A loop tyrosine marked the site studied on coenzyme F420:L-glutamate ligase, where it lay near a helix bearing both aromatic and acidic side chains. The binder was a 92-residue miniprotein. All structures and outcomes below came from a structural model and remain plausible but untested predictions.

Target sequence: MDLVEAMRTQGTCRYFQDREVPDDVLFRAFDSARFGPQGGNRQPVRFIVVRDKQKRQALKDWYIGPWRAYLAGIGSGEVRAGALDKTVQAADYFAEHLEEVPALVVVCAEVDGLHPTDAGLGRISVVGGGSIYPIVQNFLLAARAEGLGTALTTLLCISEPQVKELLNVPDGFITAATIAVGWPLNPFPTKLTRMEVSDMVRVDGFDGRSLSRD

Starting binder: ETIRERPFRWHARRILTNPEFIEAFIAALADGSISKFFALGNDDDDDDDDDDDDDANIAMFLEIFLEVFEEHPEYKSFYTDEQAEELLRLLQ

Structure prediction before any mutation:
């Protein structure tokens, strides 16, 4: 599959076929993903592929409470329009059927392998994720290249102690995401809406000229 | 297609059993904005020339919605007789 095509058509998939994802398909996707950049080549990321029905149900049970609270909190007048929004409808279906997703991939990271160089700045530290999420994104792209749909969620991170107990995750590891993986029910998107490059990219300063083709 | 029937039936029941959802659904049907509120694909919008596929999915969902509406008269506790009449008018 062409790389740029995968990058431009990898949307979030929240509707899946009732069809297993074979181990060899997942293996190829992880074999590509493990080459994502990371600090010092420390390789702190571990993936847990959750296929077991009871464990998927447990993950759903911890996911659904926070999700329903979020949905209920969108606001009364806005709930009417927002609740029928295409993305919100898909997210609600996904939450209510999380246990039916063929594979749930829990992303763990060894804390000692993270180097949050921004931790002393007095604002939310984000740099520790720089050794996690590039590899996660490589996995999403590799899955797309295999014809798999994915959905990345961080909502289960709220329930990290319970997830770690369920999956026997050792002390010294954190949970960083959960990825739903399956064969998509619908065709992949042909176009995704993003802000223009000229609005996103500046030259030589935040007040500098826009980057343009010409 | 039978693979999509289960999610569409679930969404139909979700709308019919929630007064705020059914109110918003009727409004969207009436003003022609329904195409942006269905779960027709993955994440994000689709504004290319694939509108024919979206139209077919919308038609299938509306047919299934009407089936669920007619098969479940017990859902009447979630909407008014006026809303039921308006739904039937808009779906035909």
């Amino acid at each position: 599959m062409d790389l740029v095509e995968a990058m431009r058509t990898q949307g979030t998939c929240r509707y899946f076929q009732d069809r297993e994802v074979p181990d060899d398909v997942l293996f190829r996707a992880f074999d590509s993903a493990r080459f994502g950049p990371q600090g010092g080549n420390r390789q702190p990321v571990r993936f847990i592929v959750v296929r077991d029905k009871q464990k998927r149900q447990a993950l759903k049970d911890w996911y659904i409470g926070p999700w329903r609270a979020y949905l209920a909190g969108i606001g009364s007048g806005e709930v009417r329009a927002g609740a029928l929004d295409k993305t919100v409808q898909a997210a609600d279906y996904f939450a209510e059927h999380l246990e039916e997703v063929p594979a749930l991939v829990v992303v763990c990271a060894e804390v000692d392998g993270l180097h949050p160089t921004d931790a002393g700045l007095g604002r939310i530290s984000v740099v520790g994720g720089g050794s996690i999420y590039p590899i996660v994104q490589n996995f999403l792209l590799a899955a797309r290249a295999e014809g798999l749909g994915t959905a990345l969620t961080t909502l289960l991170c709220i329930s990290e102690p319970q997830v770690k107990e369920l999956l026997n995750v050792p002390d010294g590891f954190i949970t960083a995401a959960t990825i739903a993986v399956g064969w998509p029910l619908n065709p992949f998107p042909t176009k995704l809406t993003r802000m223009e490059v000229s609005d996103m990219v500046r030259v030589d300063g935040f007040d500098g000229r826009s980057l343009s083709r010409d | 297609e039978t693979i999509r029937e289960r999610p569409f039936r679930w969404h139909a029941r979700r709308i019919l059993t929630n007064p705020e959802f059914i109110e918003a659904f009727i409004a969207a049907l009436a003003d022609g904005s329904i195409s942006k509120f269905f779960a027709l694909g993955n994440d994000d919008d689709d504004d290319d020339d694939d509108d024919d596929d979206d139209d077919a999915n919308i038609a299938m969902f509306l047919e299934i919605f009407l089936e669920v509406f007619e098969e479940h008269p017990e859902y009447k506790s979630f909407y008014t007789d006026e809303q039921a009449e308006e739904l039937l008018r808009l779906l035909q």

Each mutant was made from, and compared with, the best design up to that point, termed the incumbent. All mutations were in the binder.

## Mutant 1: R14I

R14I weakened the modelled interaction. In the first helix of the binder, R14 had formed a salt bridge with target D92. Isoleucine is short, branched and uncharged, so it could not replace that pairing, and the mutant could not be placed reliably on the target. The lost charge pair was the likely cause.

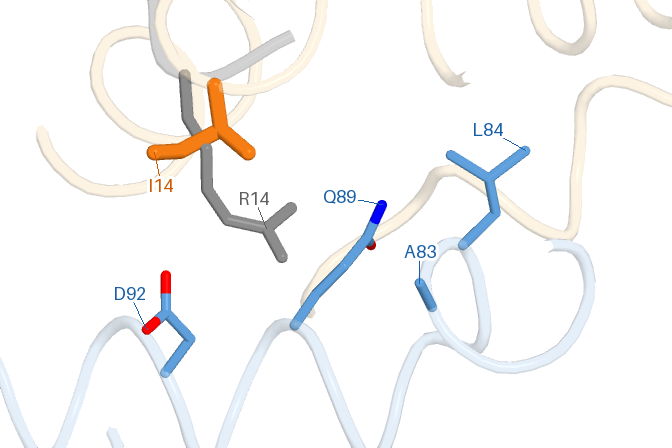
Binder mutation R14I near target A83, L84, Q89 and D92, with the old side chain in gray, the new one in orange and target residues in blue. In every panel, a dashed line is a polar contact in that particular model; a bond that most other predictions lack is treated as absent in the text.

## Mutant 2: A24L

With A24L, the modelled interaction was essentially unchanged. A24, in the second helix, had rested against target R80 and L84. Leucine kept only the L84 contact, while binder F21 also came to lie against L84. The extra hydrophobic bulk apparently rearranged the packing without improving it, and the mutation was not kept.

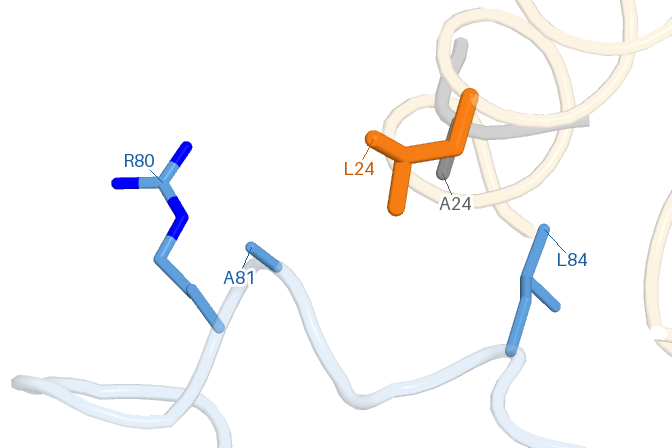
A24L with target R80, A81 and L84.

## Mutant 3: D43Y

D43Y left the modelled interaction about as strong as before. D43, in the binder's acidic loop, had formed a salt bridge with target R14, whereas tyrosine lay against target N186. Binder F21 gained contact with target L84, and binder A39 left target Y15. The salt bridge therefore seemed replaceable. The starting design remained the incumbent.

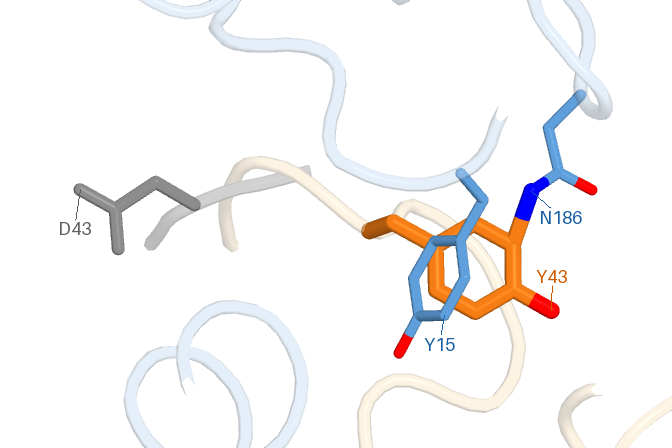
D43Y with target Y15 and N186, the old binder superimposed on the new pose.

## Mutant 4: R4K/I15Y

The modelled interaction became weaker with R4K/I15Y. Both positions lay in the first helix, where R4 had leaned on target L185 and hydrogen-bonded to N186, and I15 had made no persistent contact. The mutant had no dependable pose. Lysine keeps the charge but lacks arginine's broad hydrogen-bonding group, and tyrosine may have been too bulky at position 15. Either could have been responsible.

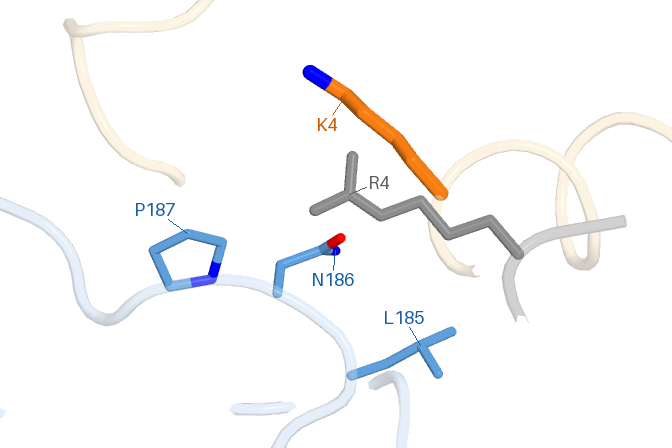
R4K with target L185, N186 and P187.

## Mutant 5: H11D/N42E

H11D/N42E gave a weaker modelled interaction. H11, in the first helix, had hydrogen-bonded to target Y15 and pressed against Q89, while loop residue N42 had only grazed target T12, C13, P187 and P189. The mutant's position on the target was uncertain. Exchanging the histidine ring for a short carboxylate plausibly cost the most, although the extra charge at position 42 was not tested separately.

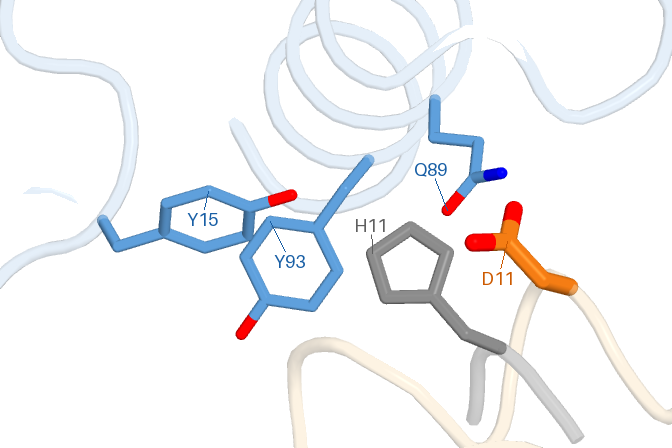
H11D with target Y15, Q89 and Y93.

## Mutant 6: K36E/A39P

K36E/A39P strengthened the modelled interaction. K36, in the third helix, had shared a main-chain hydrogen bond with target K86, which glutamate only brushed. In the following loop, A39 had rested on target Y15, and P39 hydrogen-bonded to it through the backbone. Binder D31 gained a salt bridge and S33 a hydrogen bond to target R80, and the binder D43 backbone bonded to target T87.

Proline may have stiffened the loop, and the charge reversal may have suited the basic target surface nearby. Their contributions could not be separated, and both were carried into the new incumbent.

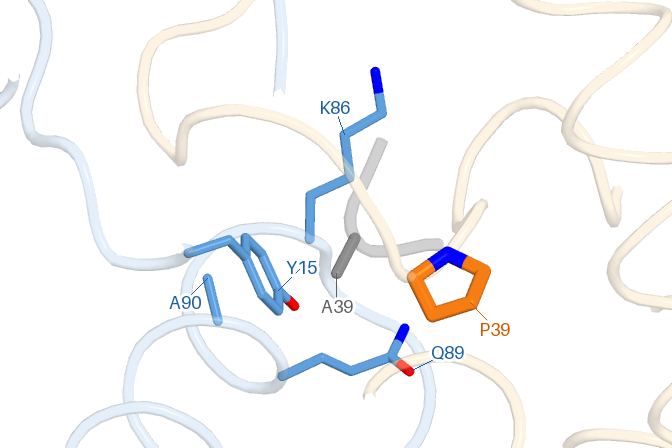
A39P with target Y15, K86, Q89 and A90.

## Mutant 7: S35A

S35A made no appreciable difference to the modelled interaction. Neither side chain at this third-helix position held a lasting contact with the target. Elsewhere, binder A24 met target L84, and binder D43 met target C13 and R14. Hydrogen bonding from binder R14 to the target A83 backbone disappeared, as did the links from binder D31 and S33 to target R80. These shifts apparently cancelled, and serine was retained.

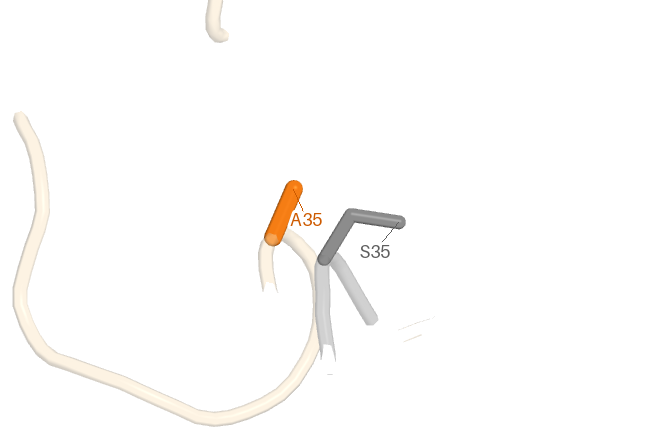
S35A, with no target residue near enough to be drawn.

## Mutant 8: R14Y/S33Y

The modelled interaction was much weaker for R14Y/S33Y. Binder R14 had lain against target D92, formed a salt bridge with it and hydrogen-bonded to the A83 backbone. S33, in the third helix, had hydrogen-bonded to target R80. With bulky, neutral rings at both positions, no reliable pose emerged. The result agreed with R14I in suggesting a need for arginine, though S33Y may have added to the loss.

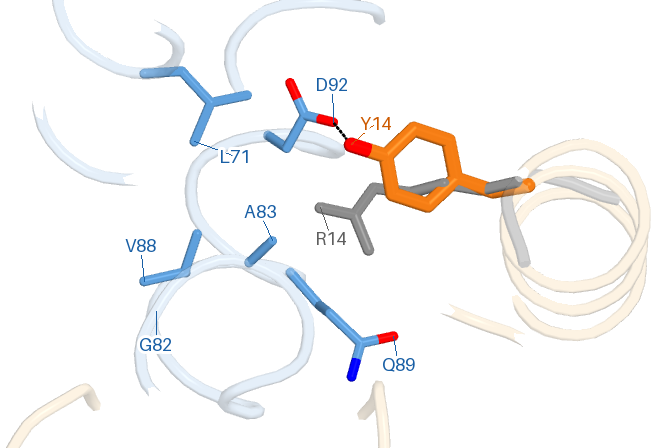
R14Y with target L71, G82, A83, V88, Q89 and D92.

## Mutant 9: P7V

P7V made the modelled interaction stronger. Like the proline before it, valine sat in the first helix against target Y15 and Y93. Binder R6 switched its salt bridge from target E100 to D18, binder F21 reached target V79, and binder A24 left target R80. The unchanged partners at position 7 did not explain the gain. Valine may have steadied the helix by restoring the backbone NH that proline lacks, while remaining compact and nonpolar. The mutant became the incumbent.

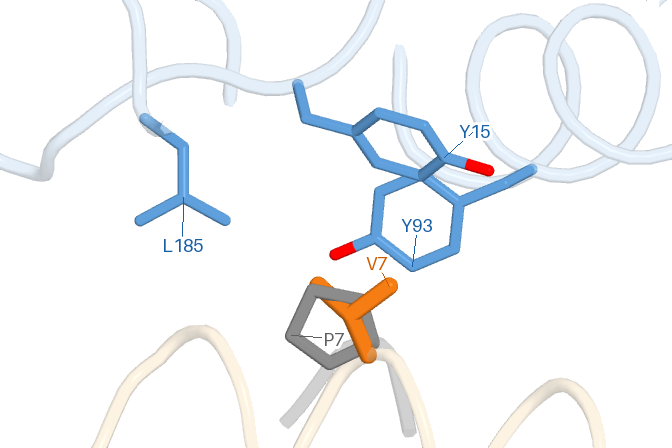
P7V with target Y15, Y93 and L185.

## Mutant 10: F37V

A stronger modelled interaction resulted from F37V. F37, in the third helix, had contacted target R80 and L84 and made a backbone hydrogen bond to Q89. Valine gave up R80 but kept the rest, and binder I15, A24 and F25 now closed around target L84. Contacts from binder R14 to target A83, F21 to V79 and D31 to R80 were lost. Removing the ring probably let the leucine settle among the binder's helices. F37V was carried forward.

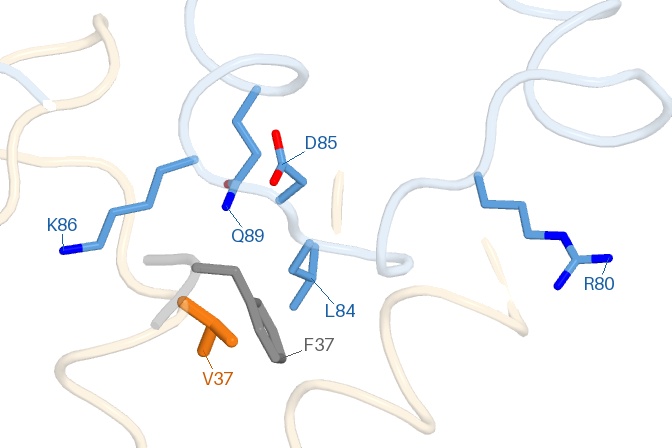
F37V with target R80, L84, D85, K86 and Q89.

## Mutant 11: R14N/S35E

R14N/S35E greatly weakened the modelled interaction. Binder R14 had lain along target Q89 and D92 and paired with the D92 carboxylate, which the short, neutral asparagine scarcely reached. E35 preserved the backbone hydrogen bond that S35 now made to target K86. New contacts from binder D43 to target T87 and binder D46 to target K191 did not compensate. Loss of the arginine was again the likeliest explanation, although it was not isolated here.

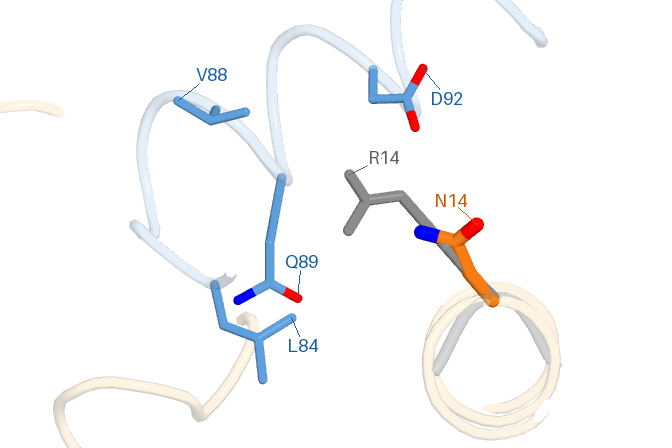
R14N with target L84, V88, Q89 and D92.

## Mutant 12: D43N/D48Y

The modelled interaction held roughly level with D43N/D48Y, both in the acidic loop. D43 had contacted target T12 and formed a salt bridge with target R14, whereas asparagine made a backbone hydrogen bond to target T87. Tyrosine lost the hydrogen bond and packing of D48 with target T190, and binder N42 left target P189. These loop contacts seemed to contribute little. Neither mutation was adopted.

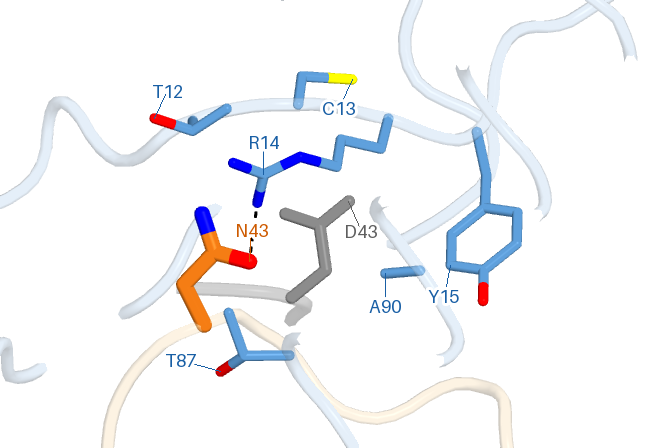
D43N with target T12, C13, R14, Y15, T87 and A90.

## Mutant 13: R6F/E20R

With R6F/E20R, the modelled interaction grew weaker. R6, in the first helix, had no consistent partner in this incumbent, and phenylalanine only skimmed target Y93 and H97. In the second helix, E20 had rested on target A83, while arginine hydrogen-bonded to the target A72 backbone. Binder R14 gained a salt bridge to target E96 but no longer lay against D92. That shift may have mattered, but could not be traced to either mutation.

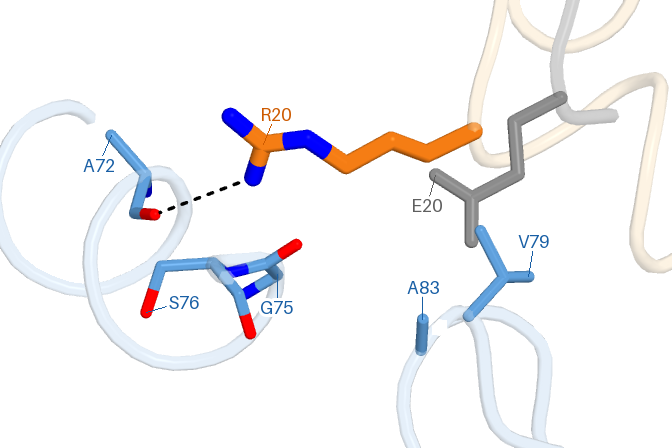
E20R with target A72, G75, S76, V79 and A83.

## Mutant 14: D43I/D46Y

D43I/D46Y reduced the strength of the modelled interaction. In the binder loop, isoleucine traded the contacts of D43 with target T12 and R14 for packing against T87 and A90. Y46 lay on target P189, as D46 had. The lost salt bridge was an insufficient explanation, since tyrosine and asparagine had been tolerated at position 43. A branched side chain there, or the ring at position 46, may have suited the loop poorly.

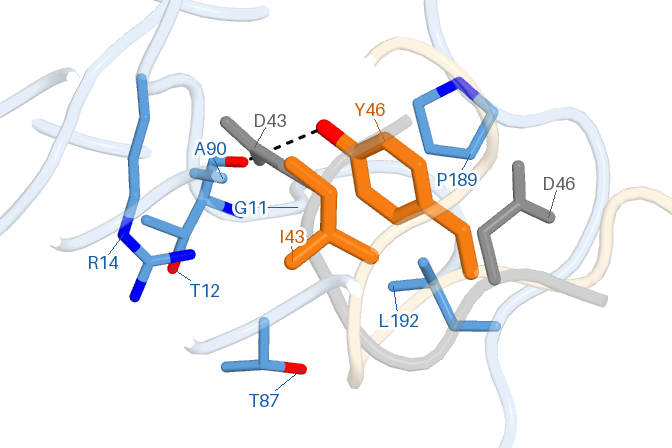
D43I/D46Y with target G11, T12, R14, T87, A90, P189 and L192.

## Mutant 15: E36Q/F38E

For E36Q/F38E, the modelled interaction was weaker. Both positions, where the third helix met the loop, made only glancing contact with target K86 before and after, so direct contacts offered no explanation. As in mutant 13, binder R14 gained a salt bridge to target E96 and stopped lying against D92, which suggested an indirect effect on the first helix.

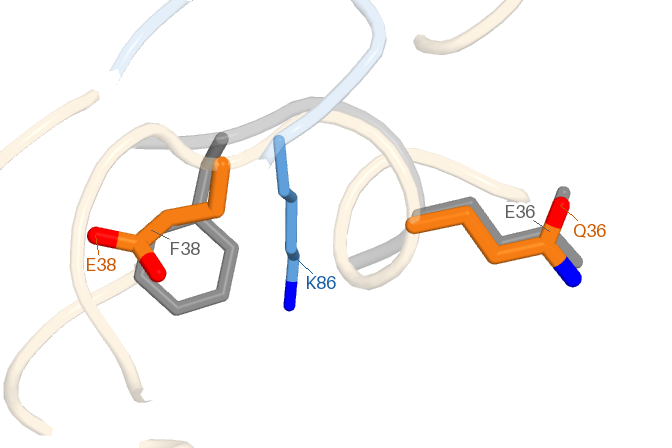
E36Q/F38E with target K86.

## Mutant 16: R4M/S35L

R4M/S35L led to a weaker modelled interaction. Binder R4 had hydrogen-bonded to target N186 and the L185 backbone. Methionine lay against L185, but its side chain could not donate those bonds. L35 kept the backbone bond of S35 to target K86, and binder D43 gained contact with target T87. Together with mutant 4, this pointed to a role for arginine at position 4, although it was never replaced alone.

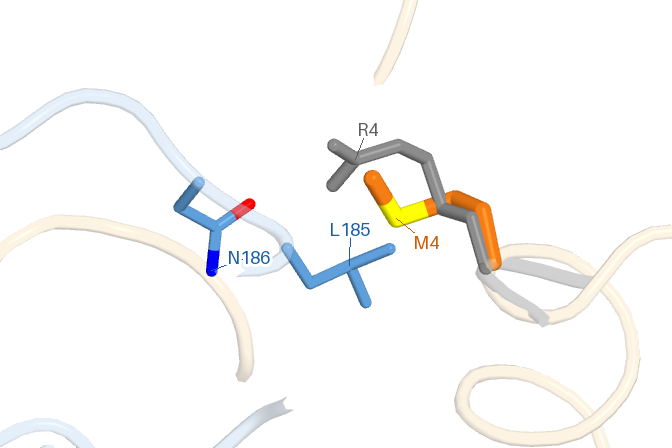
R4M with target L185 and N186.

## Mutant 17: F38M/L40G

The modelled interaction became stronger with F38M/L40G. In the binder loop, F38 had grazed target K86, and methionine lightly touched K86 and Q89. L40 had been marginally in contact with target K86 and N186, whereas G40 made backbone hydrogen bonds to target Y15 and N186. Binder R4 also settled against target L185 and binder H11 against target Y93, while binder N42 bonded to the target P187 backbone.

Glycine's small size and flexibility probably let the main chain approach the target, though methionine may have contributed. Both mutations were kept.

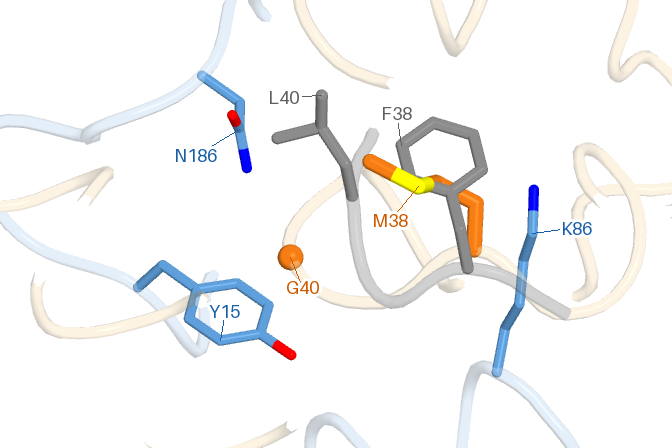
F38M/L40G with target Y15, K86 and N186.

## The best design and what the target favored

Mutant 17 was the best design overall and carried P7V/K36E/F37V/F38M/A39P/L40G. Its modelled interaction was much stronger than that of the starting binder, and its interface was predicted with confidence.

Final binder: ETIRERVFRWHARRILTNPEFIEAFIAALADGSISEVMPGGNDDDDDDDDDDDDDANIAMFLEIFLEVFEEHPEYKSFYTDEQAEELLRLLQ

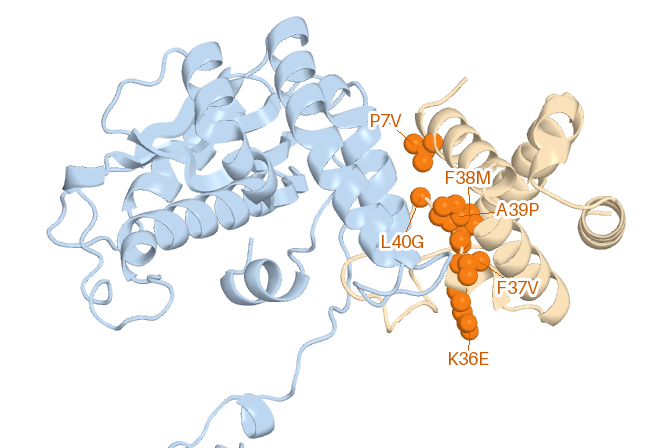
The final complex, with the target in pale blue, the binder in pale orange and side chains that differ from the start as orange spheres.

The predictions favored a first helix with arginine at position 14, paired with target D92. Every mutant that replaced it had a weaker modelled interaction. Paired mutations gave less direct support for R4, hydrogen-bonded to target L185 and N186, and for H11, set among target Y15, Q89 and Y93. Valine was preferred to proline at position 7, against target Y15 and Y93. Binder W10 covered target D92, Y93, E96 and H97 but was never varied.

Target L84 was best accommodated by a nonpolar pocket of binder I15, F21, A24, F25 and V37, with valine preferred to phenylalanine at position 37 and no gain from enlarging A24. Further along the binder, the predictions favored backbone hydrogen bonds from S35 to target K86, V37 to Q89 and G40 to Y15 and N186, in a segment that also carried E36, M38 and P39. Binder D43 and D44 paired with target R14 and R194, respectively, although the D43 charge appeared dispensable.

The changes to avoid, on these predictions, were removal of the arginine at position 14 and probably of R4 or H11. Adding aromatic or aliphatic bulk at positions such as 6, 33, 43, 46 and 48 brought no predicted benefit in the combinations tested.